This site on TusB, a subunit of a sulfurtransferase complex, poses a mixed chemical problem. A helix offers aromatic and aliphatic side chains to be covered, a neighboring strand offers backbone groups for hydrogen bonding, and charged residues border both. The binder, a 121-residue nanobody, meets the helix with CDR1, CDR2 and its framework, while CDR3 runs along the strand.

Target sequence: MLHIFTRSPFQSQAFSDAAAIISKNDSILLIQDAVIAATVEKSPIFQFHDAGVKIYLLAEDIVARGLQGKLRVDVNVVDYKGFVGLTVDNEAQMKWA

Starting nanobody: QVQLQESGGGLVQPGGSLRLSCAASGRISGIIFMSWFRQAPGKEREFVAVAVFGRPRTFYADSVQGRFTVSRDDAKNTVYLQMNSLKPEDTAVYYCAILAEESEQQLRTYWGQGTQVTVSA

Modelled complex:
């Protein structure tokens, strides 16, 4: 299962809500304002990272927000080609807003 | 239900051109991107190109860069693949794929049935 987050952790409780559903075999993709979650201290995505969930982040949304060099979590940065690949590997996706 | 229909495949000579199209129909909302894949006999399906909806952003596999052009008509939910300078190595079934909303909380990847492209003398 691919879980796609679109909102900032400061604007939404989606990461908390997803914690009951996401398993270690799932993948997470941060897009839009959700990329902010990878740039903050005590990020809500640490629990998923520590559990071994693969975490991806759309590079275009980092660049659009001026967040280059501000990542605080070890995540896999992808472009749209990588985004397409994730959707092929996980044909069912959840969207968290 | 979303349905995808590819068209425009066929037999061409090396160096020739084809234009594929993929039209999405049914209840469609929230298309994120439309993409092309291909699968040659005995090989794994491989990425060819992607067009992002609502933005002039396109991406290509290295093997087709400079020869293939993907474009879209957002109003018609249609993506095109212009294939120039075709080589025998481009022989494959070409598939259209769409990432779109299935519901407010779910996305889904939808696949077409494929169209055969054959490049041979």
């Amino acid at each position: 299962m691919l879980h796609i987050f679109t909102r900032s952790p400061f604007q939404s409780q989606a990461f908390s809500d997803a914690a009951a559903i996401i398993s270690k075999n799932d993948s997470i993709l941060l897009i839009q304002d959700a990329v902010i979650a990878a740039t903050v201290e005590k990020s809500p995505i640490f629990q998923f990272h520590d559990a071994g969930v693969k975490i991806y982040l759309l590079a275009e949304d980092i660049v659009a927000r001026g967040l280059q060099g501000k990542l605080r979590v070890d995540v896999n940065v992808v472009d749209y080609k990588g985004f397409v690949g994730l959707t092929v590997d996980n044909e069912a996706q959840m969207k968290w807003a | 239900q979303v349905q995808l229909q590819e068209s425009g495949g066929g037999l061409v000579q090396p160096g020739g051109s084809l234009r594929l199209s993929c039209a999405a129909s049914g209840r469609i909302s929230g298309i994120i991107f439309m993409s092309w894949f291909r699968q040659a006999p005995g090989k794994e399906r491989e990425f060819v190109a992607v067009a992002v909806f609502g933005r002039p952003r396109t991406f290509y596999a290295d093997s087709v860069q400079g020869r293939f052009t993907v474009s879209r008509d957002d109003a018609k939910n249609t993506v095109y693949l212009q294939m120039n300078s075709l080589k025998p190595e481009d022989t494959a079934v070409y598939y259209c794929a769409i990432l779109a909303e299935e519901s407010e909380q779910q996305l889904r990847t939808y696949w077409g049935q494929g169209t055969q492209v054959t490049v041979s003398a």

Every gain, loss or lack of change described here is a computational estimate, as is every structure, and none is measured. Numbering is sequential along each chain, not by an antibody scheme. Residues belong to the binder unless marked as TusB's.

The first mutant is Arg55→Lys + Phe59→Arg + Glu101→Ala. In CDR2, Arg55 hydrogen-bonds to TusB Tyr80 and Phe59 rests against it, while Glu101 in CDR3 forms a salt bridge with TusB Lys95. What this mutant does to predicted binding, relative to the starting design, is reduce it sharply. No reliable bound arrangement emerges, and the damage cannot be assigned to any one substitution.

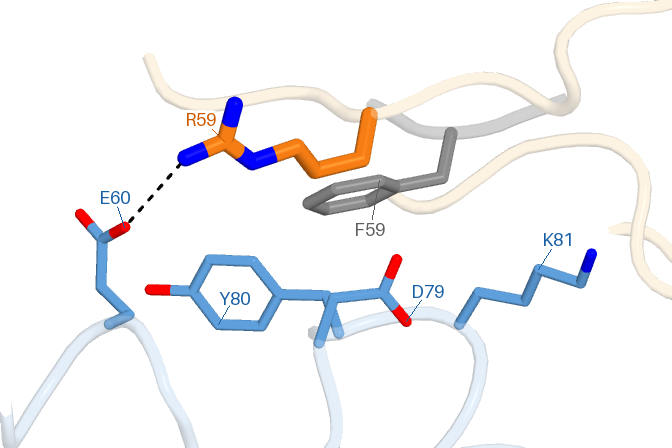
Phe59→Arg near TusB Glu60, Tyr80 and Lys81, with the old side chain gray, the new one orange and target residues blue. In every panel, a dashed line is a polar contact in that particular model; the text counts only contacts that most of the models share.

Gln106→Met changes a CDR3 residue that only grazes TusB Gln93, Met94 and Lys95. Affinity is estimated to be higher than that of the starting design, and the substitution is kept. Methionine settles against TusB Gln93 and Met94. This added packing probably outweighs the loss of Ile32's contact with TusB Phe83 and Arg55's hydrogen bond to TusB Tyr80.

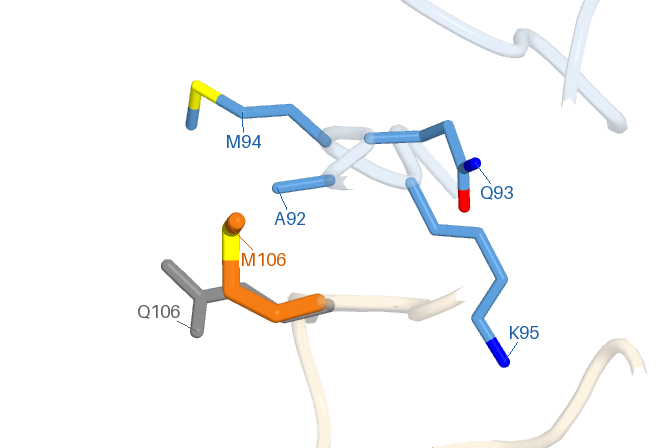
Gln106→Met beside TusB Gln93, Met94 and Lys95.

Leu99→Arg replaces a CDR3 leucine lying against TusB Phe83 and Thr87. Under this substitution, modelled binding is far worse than for the best design so far, and the nanobody has no dependable placement. A long, charged side chain is probably costly to bury on this largely nonpolar patch.

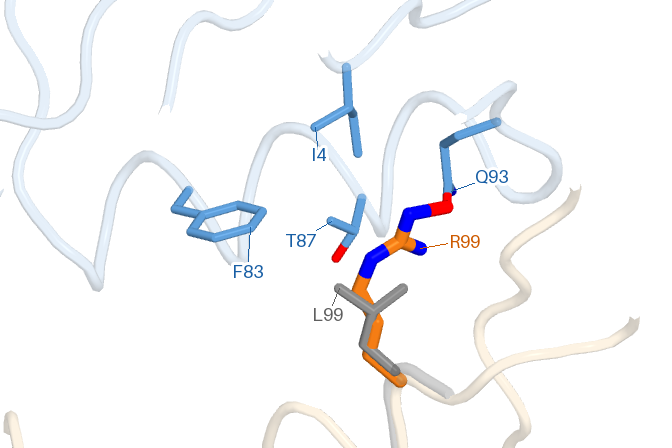
Leu99→Arg with TusB Ile4, Phe83, Thr87 and Gln93.

Phe33→Tyr adds a hydroxyl to the CDR1 ring that covers TusB Tyr80, Phe83, Val84 and Thr87. The mutant is predicted to be about as good a binder as the best design so far, and is not adopted. Tyrosine keeps the packing against TusB Val84 and hydrogen-bonds to TusB Thr87, while Ile32 regains TusB Phe83. These gains may offset the ring's other lost contacts.

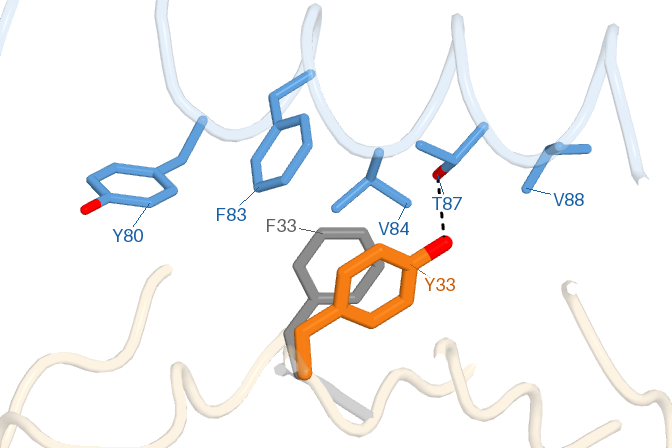
Phe33→Tyr with TusB Tyr80, Phe83, Val84 and Thr87.

Thr109→Asn alters a well-connected CDR3 residue, which hydrogen-bonds to TusB Gln93 and the backbone of TusB Thr87, and both touches and pairs backbones with TusB Glu91. Modelling suggests that recognition is essentially unaffected, so threonine stays. Asparagine bonds only to TusB Thr87, Trp111 loses its hydrogen bond to TusB Glu91, and Leu107 its packing with TusB Gln93. A new bond to the TusB Thr87 side chain and Ile32's return to TusB Phe83 may compensate.

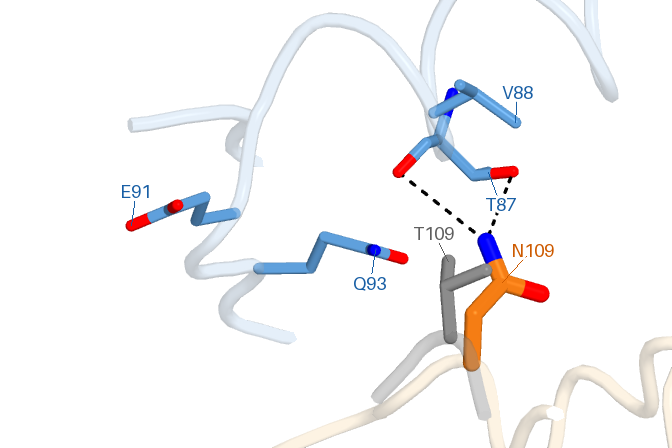
Thr109→Asn among TusB Thr87, Val88, Glu91 and Gln93.

Val52→Leu + Met106→Ser + Thr109→Met changes a CDR2 contact with TusB Tyr80, the packing against TusB Gln93 and Met94, and the threonine's hydrogen-bond network. The effect on predicted binding is a large reduction from the best design so far. No trustworthy complex results, so lost packing, lost hydrogen bonds and crowding all remain possible causes.

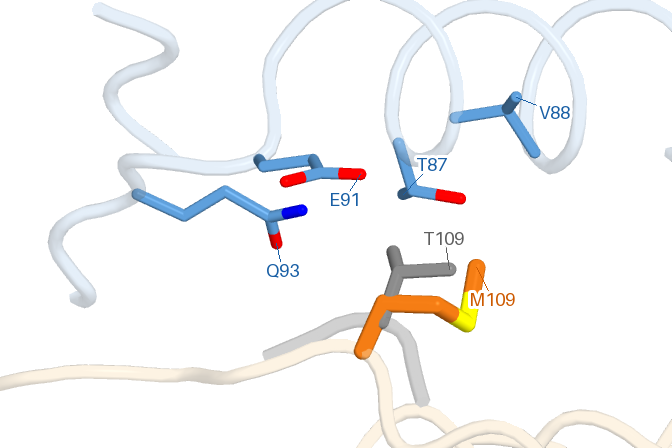
Thr109→Met among TusB Thr87, Val88, Glu91 and Gln93.

Ser35→Asn + Arg57→Leu + Glu101→Leu replaces a CDR1 serine that skims TusB Val84, along with the salt-bridge partners of TusB Glu60 and Lys95. Affinity is estimated to be lower than that of the best design so far. Asn35 remains marginal, Leu57 only brushes TusB Tyr80, and Leu101 finds no lasting contact. Arg55 also loses a salt bridge to TusB Glu60. Lost charge pairing is the likely cause, though no substitution is isolated.

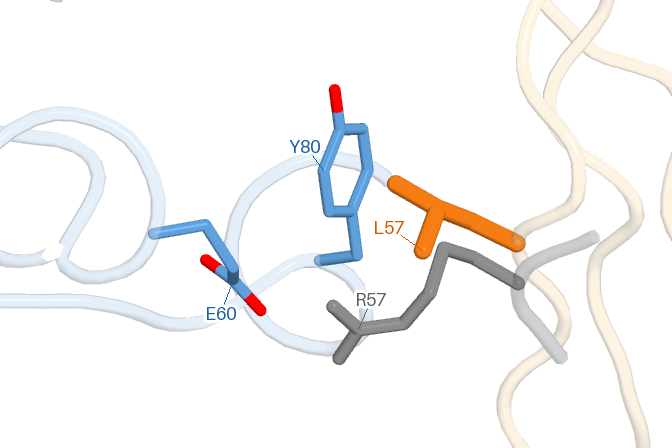
Arg57→Leu near TusB Glu60 and Tyr80.

Leu107→Gln changes a CDR3 residue that pairs backbones with TusB Gln93 and lies across TusB Gln93 and Lys95. Under this substitution, computed binding is better, and Gln107 joins Met106 in the best design so far. Glutamine preserves those contacts and adds a hydrogen bond to TusB Gln93, although Leu99 slips off TusB Phe83. An amide seems to suit these polar neighbors.

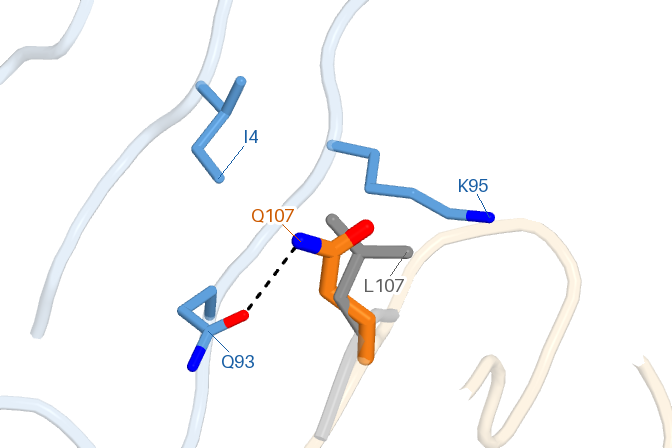
Leu107→Gln with TusB Ile4, Gln93 and Lys95.

Gln107→Met exchanges that amide, bonded to TusB Gln93, for a thioether of similar reach. The mutant is expected to be a worse binder than the best design so far. Methionine retains the backbone pairing and packing and even reaches TusB Ile4, while Leu99 regains TusB Phe83 and Arg108 makes a backbone hydrogen bond to TusB Gln93. The missing side-chain hydrogen bond apparently matters more.

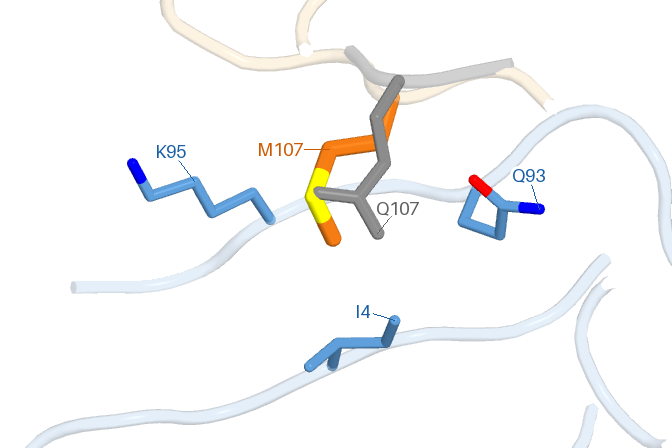
Gln107→Met with TusB Ile4, Gln93 and Lys95.

Gln105→Thr shortens a CDR3 residue whose backbone pairs with that of TusB Lys95. Modelling suggests no real effect on recognition, and glutamine is retained. Threonine makes the same bond, consistent with a position that works through its main chain.

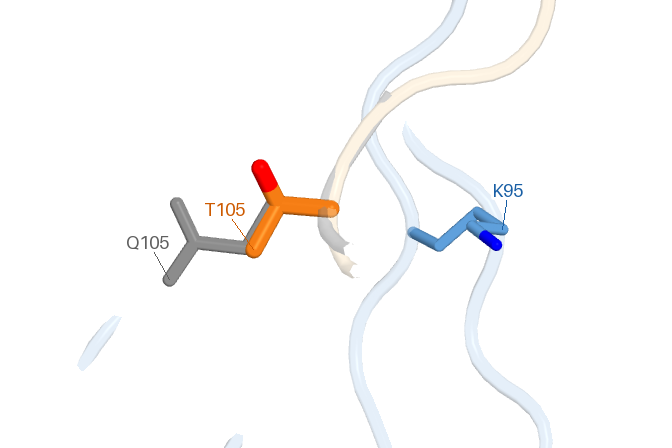
Gln105→Thr beside TusB Lys95.

Phe33→Pro removes the aromatic ring spanning TusB Tyr80, Phe83, Val84 and Thr87. What this does to predicted binding, relative to the best design so far, is reduce it. Proline reaches only TusB Phe83 and Val84, and framework Phe47 loses TusB Val84. Thinner coverage of the helix is the likely cost, despite a new contact between Gln105 and TusB Met94.

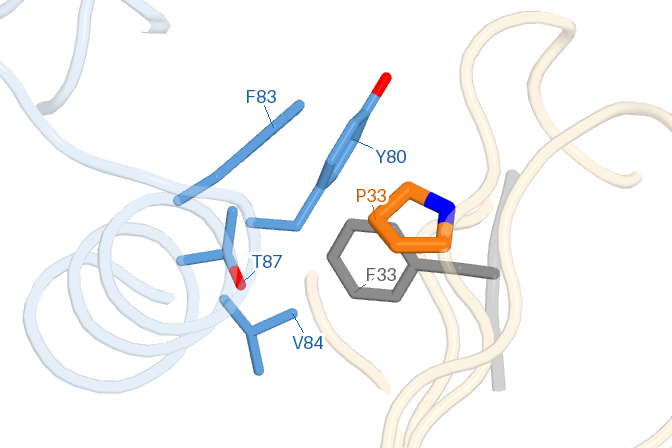
Phe33→Pro with TusB Tyr80, Phe83, Val84 and Thr87.

Phe33→Ala trims the same helix-covering side chain to a methyl group. Estimated affinity is lower than that of the best design so far. Alanine holds no stable contact, and Leu99's renewed packing against TusB Phe83 does not appear to replace the ring.

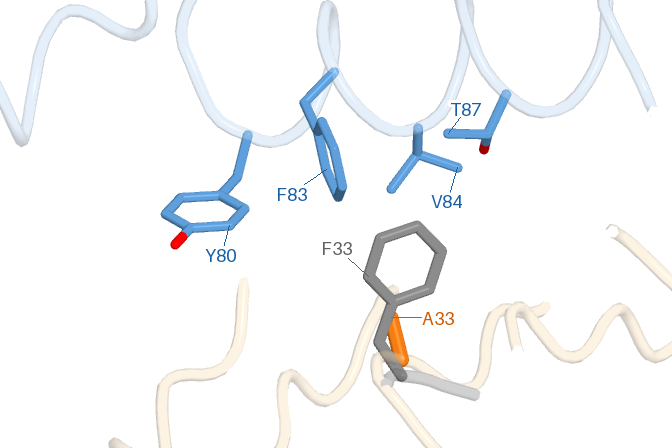
Phe33→Ala with TusB Tyr80, Phe83, Val84 and Thr87.

Arg55→Tyr + Gln105→Arg + Arg108→Asn involves, respectively, a salt bridge to TusB Glu60, backbone pairing with TusB Lys95, and a glancing CDR3 contact with TusB Glu91 and Ala92. Under these substitutions, modelled binding is far worse than for the best design so far. Tyr55 disengages, Arg105 keeps the backbone bond and Asn108 stays peripheral. Phe33 also loses TusB Tyr80, and Gln107 loses TusB Lys95. The broken salt bridge may contribute, as may repulsion between Arg105 and that lysine.

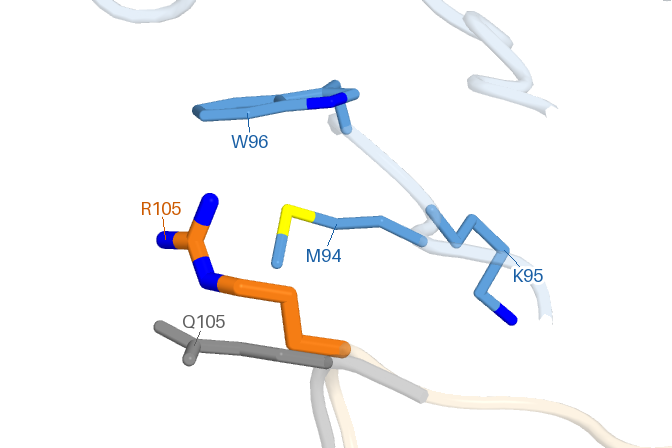
Gln105→Arg beside TusB Met94, Lys95 and Trp96.

Phe33→Tyr + Val52→Ile + Thr109→Val alters the ring over the helix, a contact with TusB Tyr80, and the threonine bonded to TusB Thr87, Glu91 and Gln93. The mutant is predicted to bind about as well as the best design so far, and is not carried forward. Tyr33 trades TusB Tyr80 for a hydrogen bond to TusB Thr87, and Ile52 keeps valine's contact. Val109 loses the side-chain hydrogen bonds but retains backbone pairing and touches TusB Thr87 and Glu91. New links from Arg55 to TusB Tyr80 and from Asp62 to TusB Lys81 may help balance the losses.

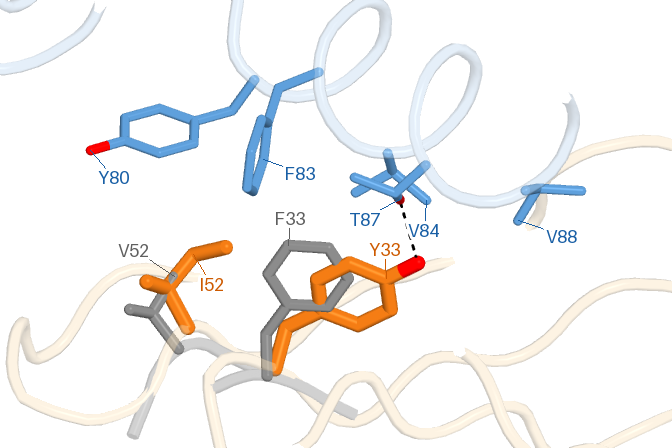
Phe33→Tyr + Val52→Ile with TusB Tyr80, Phe83, Val84 and Thr87.

Phe33→Gly removes the side chain over the helix altogether. Modelling suggests that this hinders recognition. Glycine makes no persistent contact, and Gln107 loses TusB Lys95. Val50, Val52 and Arg55 pick up TusB Tyr80, Phe83 and Asp61, respectively, but seemingly cannot make up for the ring.

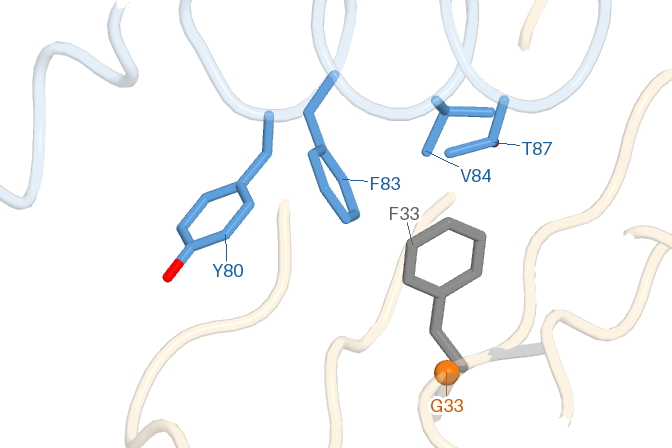
Phe33→Gly with TusB Tyr80, Phe83, Val84 and Thr87.

Thr109→Asn recurs, now alongside Gln107, again replacing the link to TusB Thr87, Glu91 and Gln93. Its effect here is to reduce predicted binding relative to the best design so far. As before, asparagine bonds only to TusB Thr87, and Trp111 loses its bond to TusB Glu91. This time Arg108 gains a salt bridge to that glutamate, while Phe33 loses TusB Thr87. The latter may explain why a previously tolerated substitution now carries a cost.

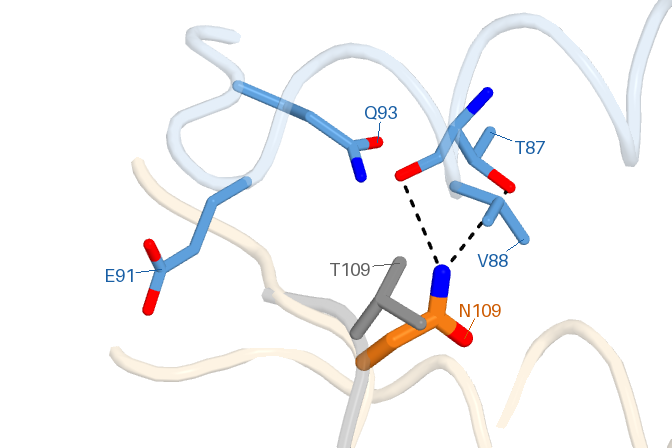
Thr109→Asn among TusB Thr87, Val88, Glu91 and Gln93.

Thr109→Arg puts a long cation into the same hydrogen-bond network. Affinity is estimated to be far lower than that of the best design so far. Arginine bonds to TusB Thr87, touches TusB Val88 and keeps the backbone pairing, but gives up TusB Gln93. Gln107 loses TusB Lys95, and Trp111 its bond to TusB Glu91, suggesting that the extra bulk disturbs its neighbors.

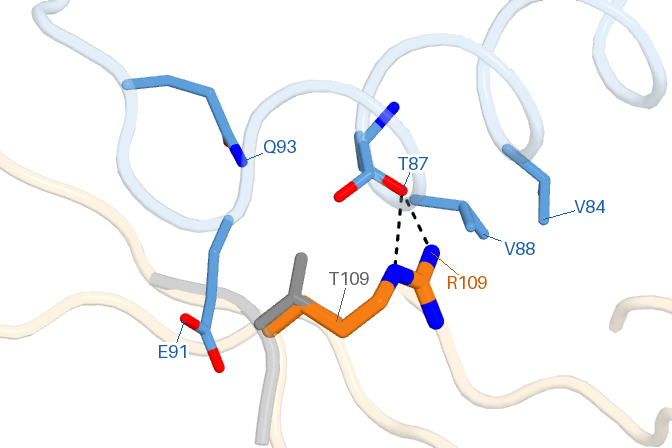
Thr109→Arg among TusB Thr87, Val88, Glu91 and Gln93.

Gly54→Glu + Leu99→Val + Ser103→Asn changes a CDR2 glycine with no regular target contact, the leucine against TusB Thr87, and a CDR3 serine that grazes TusB Lys95. Under these substitutions, predicted binding is better than for the best design so far, and all are kept. Each new residue behaves much like its predecessor, so the contacts neither explain the gain nor single out its source.

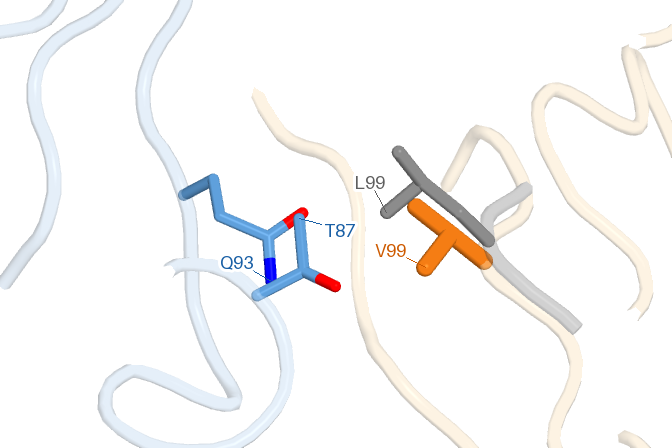
Leu99→Val with TusB Thr87 and Gln93.

The best design overall carries Gly54→Glu + Leu99→Val + Ser103→Asn + Gln106→Met + Leu107→Gln. It is predicted to bind far better than the starting nanobody, with a confidently modelled interface.

Final sequence: QVQLQESGGGLVQPGGSLRLSCAASGRISGIIFMSWFRQAPGKEREFVAVAVFERPRTFYADSVQGRFTVSRDDAKNTVYLQMNSLKPEDTAVYYCAIVAEENEQMQRTYWGQGTQVTVSA

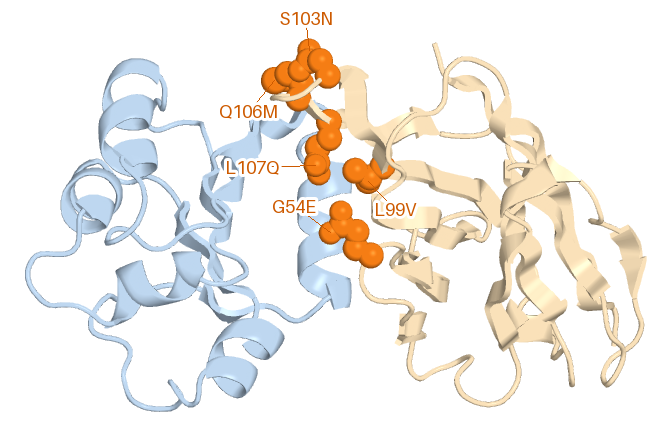
The final complex, with TusB pale blue, the binder pale orange and side chains that differ from the start as orange spheres.

Over the helix, the predictions favor a nonpolar cover built around an aromatic residue at binder position 33, where phenylalanine and tyrosine serve but proline, alanine and glycine fall short. Phe37, Phe47, Val50, Val52, Phe59 and Trp111 complete that cover, with leucine or valine at 99. Along the strand, they favor backbone pairing at 105, 107 and 109, methionine for packing at 106, and glutamine at 107 to hydrogen-bond with TusB Gln93. Position 109 appears best served by a compact, branched side chain: threonine, or perhaps valine, which is seen only in combination.

At the rim, the predictions favor keeping Arg55 and Arg57 near TusB Glu60, and Glu101 near TusB Lys95, although that evidence comes entirely from combined substitutions. They argue against stripping those charges, shrinking the side chain at 33, or placing arginine at 99 or 109.